Designing a minibinder against a Pseudomonas DUF3077 protein

The target was a DUF3077 domain-containing protein from Pseudomonas. Its binding site was a mostly helical surface, rich in leucine, valine and alanine and bordered by polar and charged side chains.

Target sequence: MNNNKPEFCTLNRFFSVRTDISPEDVLAQTSDLLRCATSTAYEAADNLRGSQRDHAMSVMHLVEMAQAMVDGLLDRKQAECLN

The starting minibinder had 94 residues and lay against this surface with its first two helices.

Starting sequence: SKEEEIKEFRKLQKLILKIMKEMVQVMKNTKDKKMNEKFKSAIEGLRSQIQGISKALLKEHPEEAEELLEFEEEFEEEFEEIAEEIEEIMAKLS

Computed backbone of the complex, before any changes:
């Protein structure tokens, strides 16, 4: 019997998948990926102009907002532990 | 509160989708395959992390499961469109 599954498993072939990933670890990995997106958009902006460059600048601004949201969620988890 | 955490998560979902769409627009305008592989990897990774946060919230707030599952369905529908665009872009760079 052959499996006809979509190509959703590509990201997992390089790493062991943990069965119980903590919310804090997921949020931290989200922050790292957002930082990577900003760095790549910054590089792209160097070679773009006008509206094409505006899209790269938009990525950087939107990531900054998303980072604040991720930080807020992490802070709430940590504050719950302190009280 | 628990309700505030779910509302903040939905806002994060929508913002991540907007970031992905903007990254796709950047990808359309660059001819650099290595740079576009980095954008693609980041987009796929962010999708996985959003799914992970959703799963964690389902465990913490089982009473909100209907709302969280609806958000996930809406997120995945928009992501499918993004994924199609990415595949078209990468095929042209090959």
């Amino acid at each position: 019997m052959n499996n006809n599954k979509p190509e959703f498993c590509t990201l997992n072939r390089f790493f062991s998948v943990r069965t119980d990933i903590s919310p804090e670890d997921v949020l931290a990995q989200t922050s790292d990926l957002l930082r990577c997106a900003t760095s790549t958009a910054y590089e792209a902006a160097d070679n773009l102009r006008g509206s094409q460059r505006d899209h790269a600048m938009s990525v950087m601004h939107l990531v900054e907002m998303a980072q604040a949201m991720v930080d807020g969620l992490l802070d709430r988890k940590q504050a719950e532990c302190l009280n | 509160s628990k309700e505030e955490e779910i509302k903040e998560f939905r806002k994060l979902q929508k913002l991540i989708l907007k970031i992905m769409k903007e990254m796709v627009q950047v990808m359309k305008n660059t001819k650099d395959k290595k740079m576009n592989e980095k954008f693609k990897s980041a987009i796929e990774g962010l999708r996985s992390q959003i799914q992970g946060i959703s799963k964690a919230l389902l465990k913490e707030h089982p009473e909100e499961a209907e709302e969280l599952l609806e958000f996930e369905e809406e997120f995945e529908e928009e992501f499918e469109e993004i994924a199609e665009e990415i595949e078209e872009i990468m095929a042209k760079l090959s």

All structures and shifts in affinity described here came from computation, and none was measured. Each design made substitutions in the baseline, meaning the best binder up to that point, and was compared with it.

1. Leucine in place of Met35 was expected to enhance affinity. On the binder's second helix, methionine had rested against target Glu43 and Ala44. Leucine kept both and added Thr40, while binder Ile16 lost contact with target Leu34. A branched, less flexible side chain may have suited this patch better. Leu35 was carried forward.

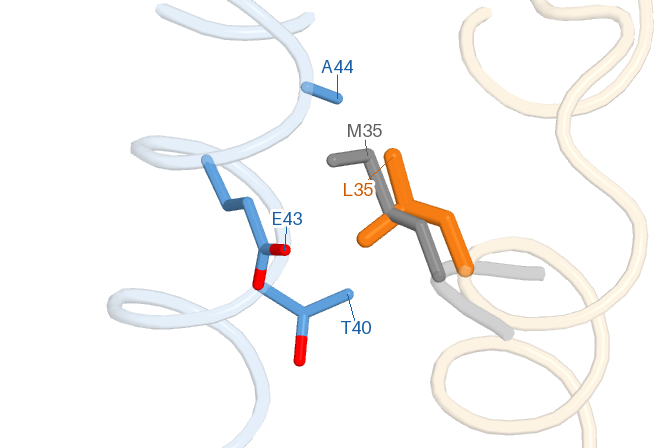
Leucine (orange) in place of Met35 (gray), with target Thr40, Glu43 and Ala44 in blue. Throughout, dashed lines are the polar contacts of just the one model drawn; the text counts only contacts that most of the models share.

2. Glutamate in place of Gln25, with lysine in place of Asn29, was expected to reduce affinity sharply. These first-helix positions still met target His55 and Gln52, respectively, so the contacts did not explain the loss. Both substitutions replaced a neutral amide with a charge, which may have been costly to shield from water. Neither was kept.

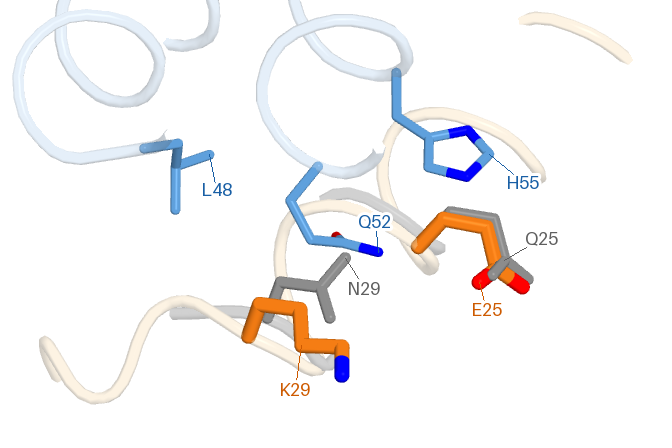
Glutamate in place of Gln25 and lysine in place of Asn29, with target Leu48, Gln52 and His55.

3. With proline in place of Glu8 and leucine in place of Gln25, predicted affinity fell steeply, and the baseline stood. Binder Glu8 had lain against target Arg76, whereas proline only grazed Met69. Leucine preserved the contact with target His55. Proline lacks a backbone amide hydrogen and may have disturbed the first helix, though its effect was not isolated.

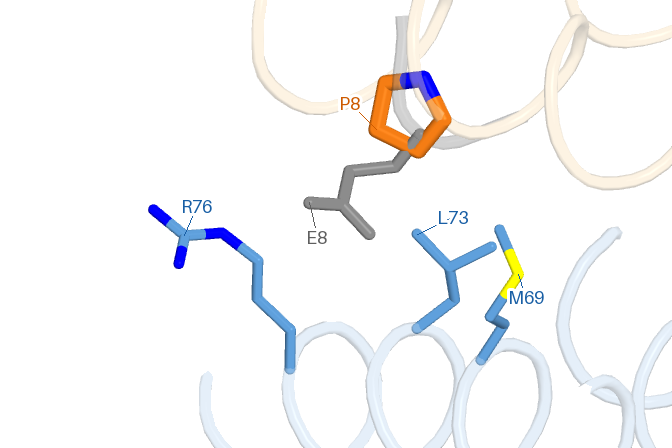
Proline in place of Glu8, with target Met69, Leu73 and Arg76.

4. Arginine in place of Leu12 and aspartate in place of Glu44 were expected to reduce affinity greatly. Leucine had nestled against target Ala66, Met69 and Val70, but arginine merely brushed Met69 and Leu73. The binder shifted, and its Glu5 lost a salt bridge to target Lys77. Binder position 44 had no consistent contact either way, making charge in a nonpolar patch the likelier cause. Both substitutions were dropped.

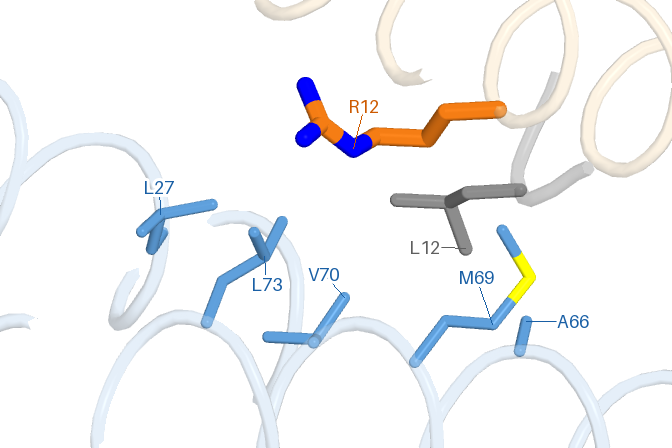
Arginine in place of Leu12, with target Ala66, Met69, Val70 and Leu73.

5. A large reduction in affinity was predicted for leucine in place of Met23, which was discarded. Both side chains touched target Ala37 and Val59, but contacts elsewhere rearranged: among the changes, binder Leu12 lost target Met69 and binder Leu35 lost target Thr40. Slender, flexible methionine perhaps fitted where a branched side chain could not sit comfortably.

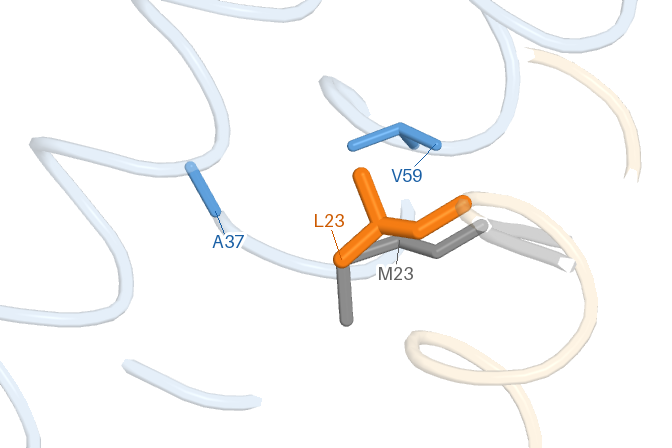
Leucine in place of Met23, with target Ala37 and Val59.

6. Glutamine in place of Glu8, together with tyrosine in place of Phe39, was expected to reduce affinity severely. The glutamate had contacted target Arg76, and the phenylalanine had covered target Thr40, Ala41 and Ala44. The new binder could not be placed reliably, leaving its contacts unknown. Burying tyrosine's hydroxyl was one possible penalty. The baseline remained.

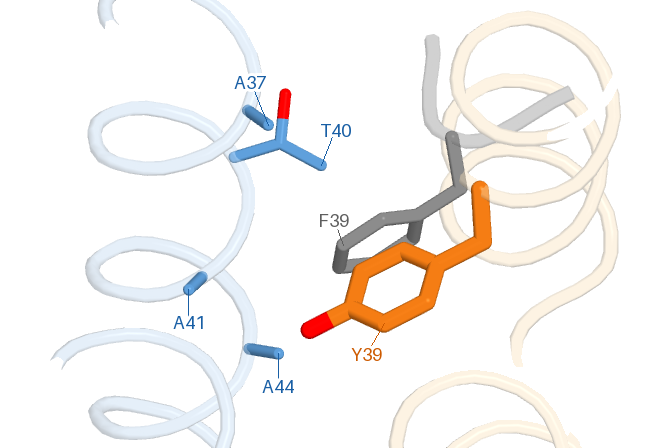
Tyrosine in place of Phe39, with target Ala37, Thr40, Ala41 and Ala44.

7. Leucine in place of Glu8 and tyrosine in place of Phe9 were expected to enhance affinity. Binder position 8 moved from target Arg76 to Gly72 and Leu73, plausibly a good home for a nonpolar side chain. Tyrosine skimmed target Leu73, where phenylalanine had made no stable contact. Binder Glu4 also gained a salt bridge to target Arg76, and binder Leu15 reached target Met69. Both substitutions entered the baseline, their separate contributions unknown.

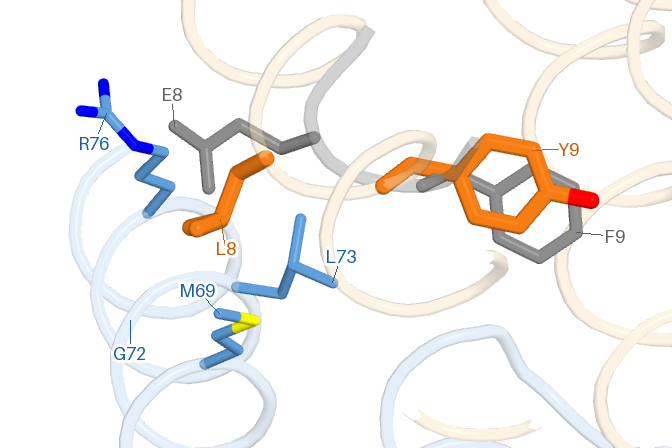
Leucine in place of Glu8 and tyrosine in place of Phe9, with target Gly72, Leu73 and Arg76.

8. Glycine in place of Leu8, plus aspartate in place of Glu60, greatly reduced predicted affinity. Leucine's packing against target Gly72 and Leu73 dwindled to a faint touch on Leu73. Salt bridges from binder positions 60 and 4 to target Lys77 and Arg76, respectively, disappeared. Binder Tyr9 and Leu12 settled against target Leu73, apparently without compensating. Glycine may also have loosened the helix. The pair was not retained.

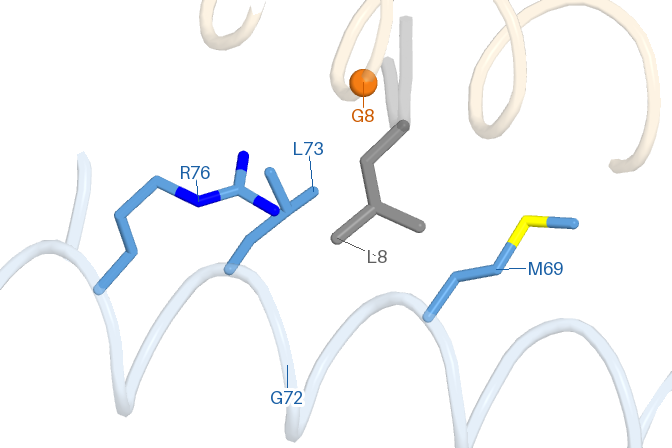
Glycine in place of Leu8, with target Met69, Gly72, Leu73 and Arg76.

9. Phenylalanine in place of Met23 was expected to reduce affinity drastically. No trustworthy arrangement of the complex emerged. The rigid ring may have been too bulky for methionine's space beside target Ala37 and Val59. As with leucine here, being hydrophobic seemed insufficient, and methionine stayed.

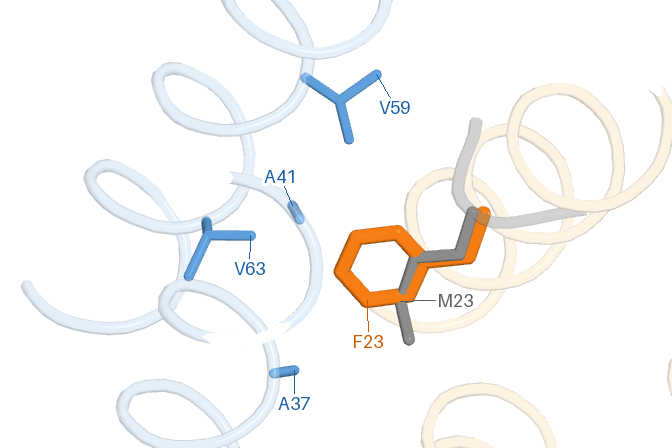
Phenylalanine in place of Met23, with target Ala37, Ala41, Val59 and Val63.

10. For tyrosine in place of both Glu5 and Phe39, expected affinity was far below the baseline's, and the binder's position was uncertain. The substitutions removed a charge that had paired with target Lys77 and added a hydroxyl to the ring that had covered target Thr40, Ala41 and Ala44. Neither was kept. Both designs containing binder Tyr39 fared poorly, casting suspicion on it, although it was never tested alone.

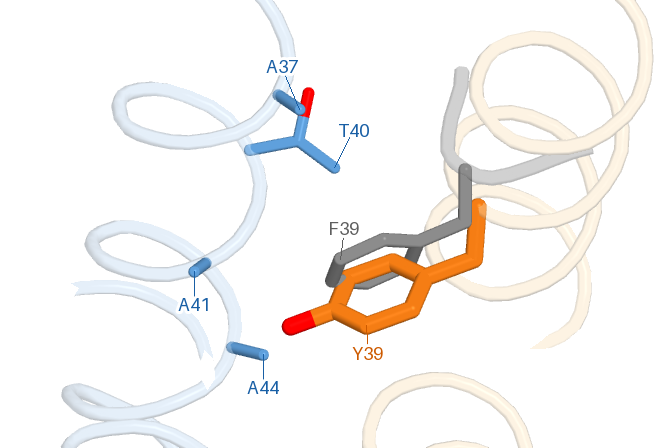
Tyrosine in place of Phe39, with target Ala37, Thr40, Ala41 and Ala44.

11. Valine in place of both Leu15 and Ala56 was expected to enhance affinity, and this design became the baseline. Binder Val15 retained leucine's contacts with target Leu62, Met65, Ala66 and Met69, while binder Val56 stayed on target Pro23. Trimming one side chain and enlarging the other may have improved the fit, but their unchanged partners gave no clear explanation.

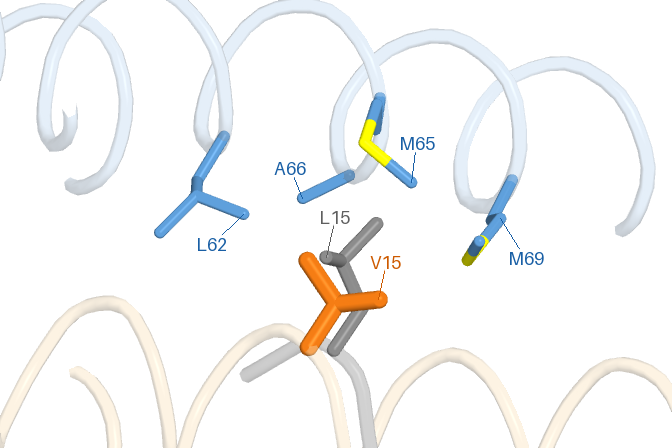
Valine in place of Leu15, with target Leu62, Met65, Ala66 and Met69.

12. Leucine in place of both Ile19 and Ile53 left predicted affinity about the same. Binder position 19 kept target Leu62 and Val63 and added Val59. Position 53 traded firm contact with target Leu27 for glancing ones with Val26, Leu27 and Leu73. Gain and loss may have cancelled, and the isoleucines stayed.

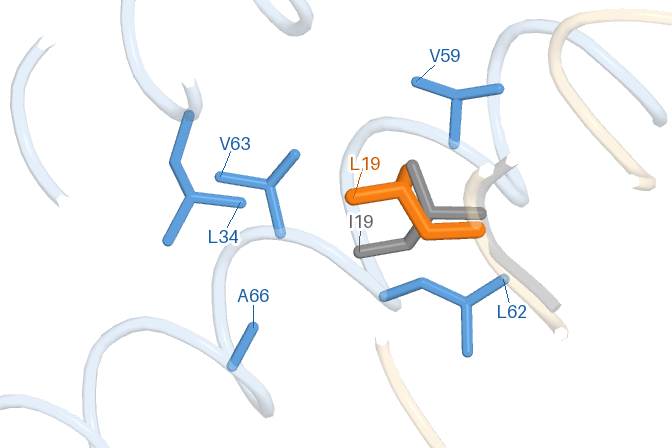
Leucine in place of Ile19, with target Val59, Leu62 and Val63.

13. Methionine in place of Gln49 and phenylalanine in place of Glu60 were expected to preserve affinity. Methionine met target Gln29, Thr30 and Leu33, as glutamine had. Phenylalanine exchanged the salt bridge to target Lys77 for packing against Pro23, and removed a negative charge near target Glu80, possibly an even trade. The baseline was unchanged.

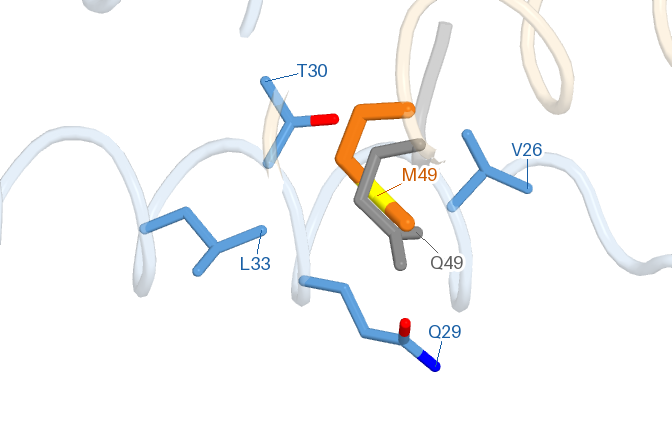
Methionine in place of Gln49, with the old binder overlaid on the new pose beside target Gln29, Thr30 and Leu33.

14. With glutamine in place of Lys59 and aspartate in place of Glu60, expected affinity held steady, and neither was adopted. Lysine had lacked a regular partner, whereas glutamine touched target Ile21 and hydrogen-bonded to its backbone, perhaps merely replacing a bond to water. Aspartate kept the salt bridge to target Lys77, which suggested that glycine was the larger problem in design 8.

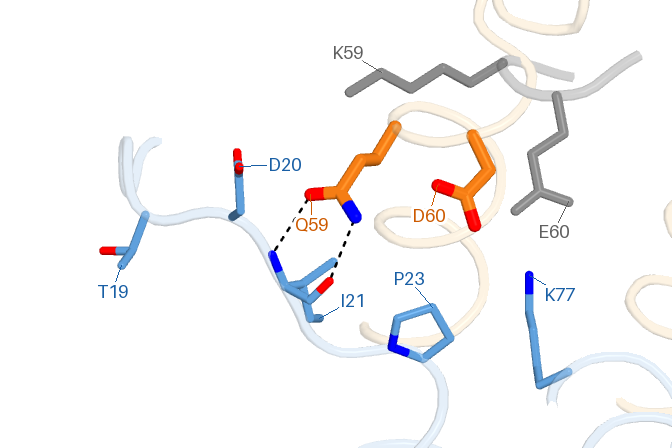
Glutamine in place of Lys59 and aspartate in place of Glu60, with target Ile21, Pro23 and Lys77.

15. Little change in affinity was predicted for glycine in place of Asn29. Asparagine had leaned on target Gln52, while glycine scarcely reached Leu48 and Gln52. That contact therefore seemed to contribute little, though asparagine remained in the baseline.

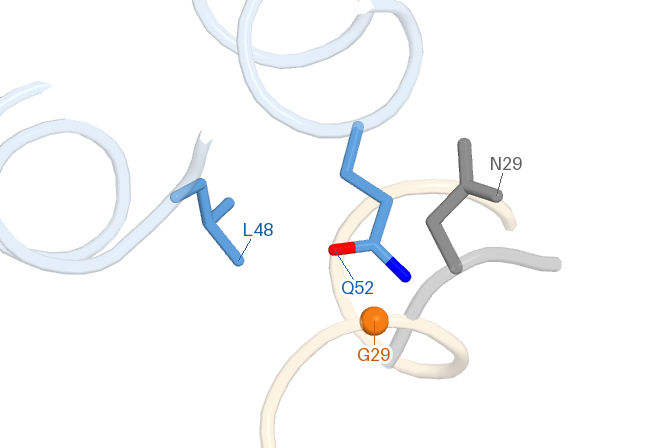
Glycine in place of Asn29, with target Leu48 and Gln52.

16. Isoleucine in place of Leu35 and glutamate in place of Leu57 were expected to leave affinity much as it was. Isoleucine held target Glu43 and Ala44 but lost Thr40, which binder Lys38 picked up, possibly compensating. Binder position 57 gave up only a marginal contact with target Lys77. Neither substitution was carried forward.

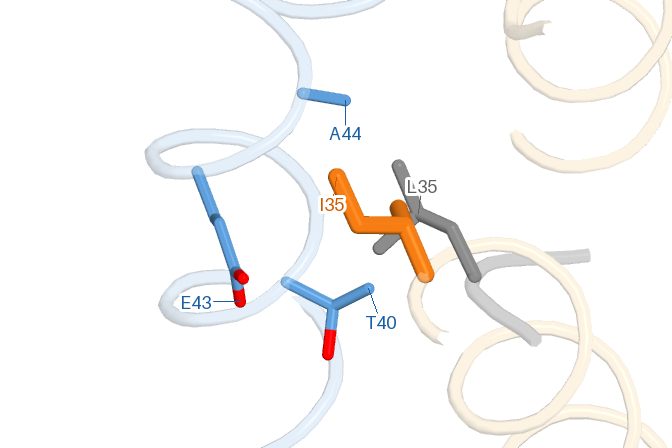
Isoleucine in place of Leu35, with target Thr40, Glu43 and Ala44.

17. Alanine in place of Lys18, with isoleucine in place of Gln49, roughly maintained predicted affinity. Alanine lost most of lysine's contact with target Leu62, and isoleucine kept target Gln29 and Thr30 but not Leu33. Binder Leu46 also parted from target Leu34. These contacts appeared dispensable in this setting, and the baseline stood.

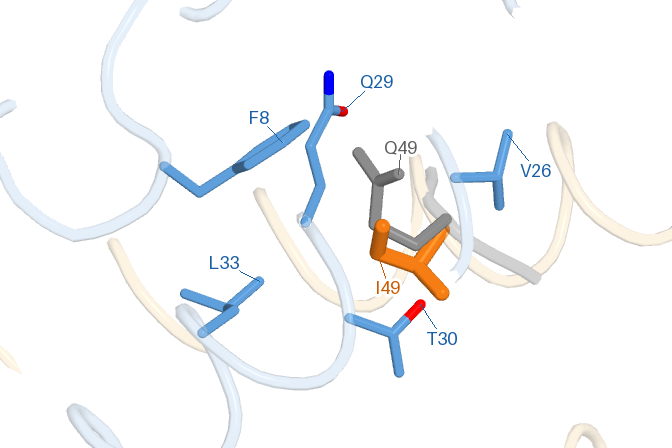
Isoleucine in place of Gln49, with target Gln29, Thr30 and Leu33.

The best overall was design 11, expected to have far higher affinity than the starting binder. It carried leucine in place of Glu8 and Met35, tyrosine in place of Phe9, and valine in place of Leu15 and Ala56, and its interface was modelled with confidence.

Final sequence: SKEEEIKLYRKLQKVILKIMKEMVQVMKNTKDKKLNEKFKSAIEGLRSQIQGISKVLLKEHPEEAEELLEFEEEFEEEFEEIAEEIEEIMAKLS

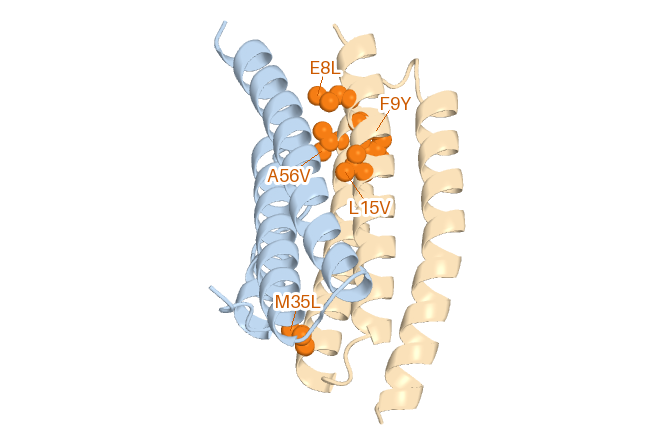
The final complex, with the target pale blue, the binder pale orange and side chains that differed from the start as orange spheres.

For this target, the predictions favored a closely fitted nonpolar face across two binder helices. On the first, that meant Leu8 against target Gly72 and Leu73, aliphatic side chains at binder positions 12, 15 and 19 along the target stretch from Leu62 to Val70, and flexible Met23 against target Ala37 and Val59. On the second, it meant a branched aliphatic residue at 35 and phenylalanine at 39 around target Ala44, plus valine at 56 against target Pro23. Acidic binder residues at 4, 5 and 60 paired with target Arg76 and Lys77, although the bridge from position 60 appeared replaceable. Binder positions 18, 49 and 59 also tolerated change.

The predictions argued most directly against leucine or phenylalanine at binder position 23. Paired substitutions further suggested avoiding arginine at 12, proline or glycine at 8, tyrosine at 39, and glutamate at 25 combined with lysine at 29.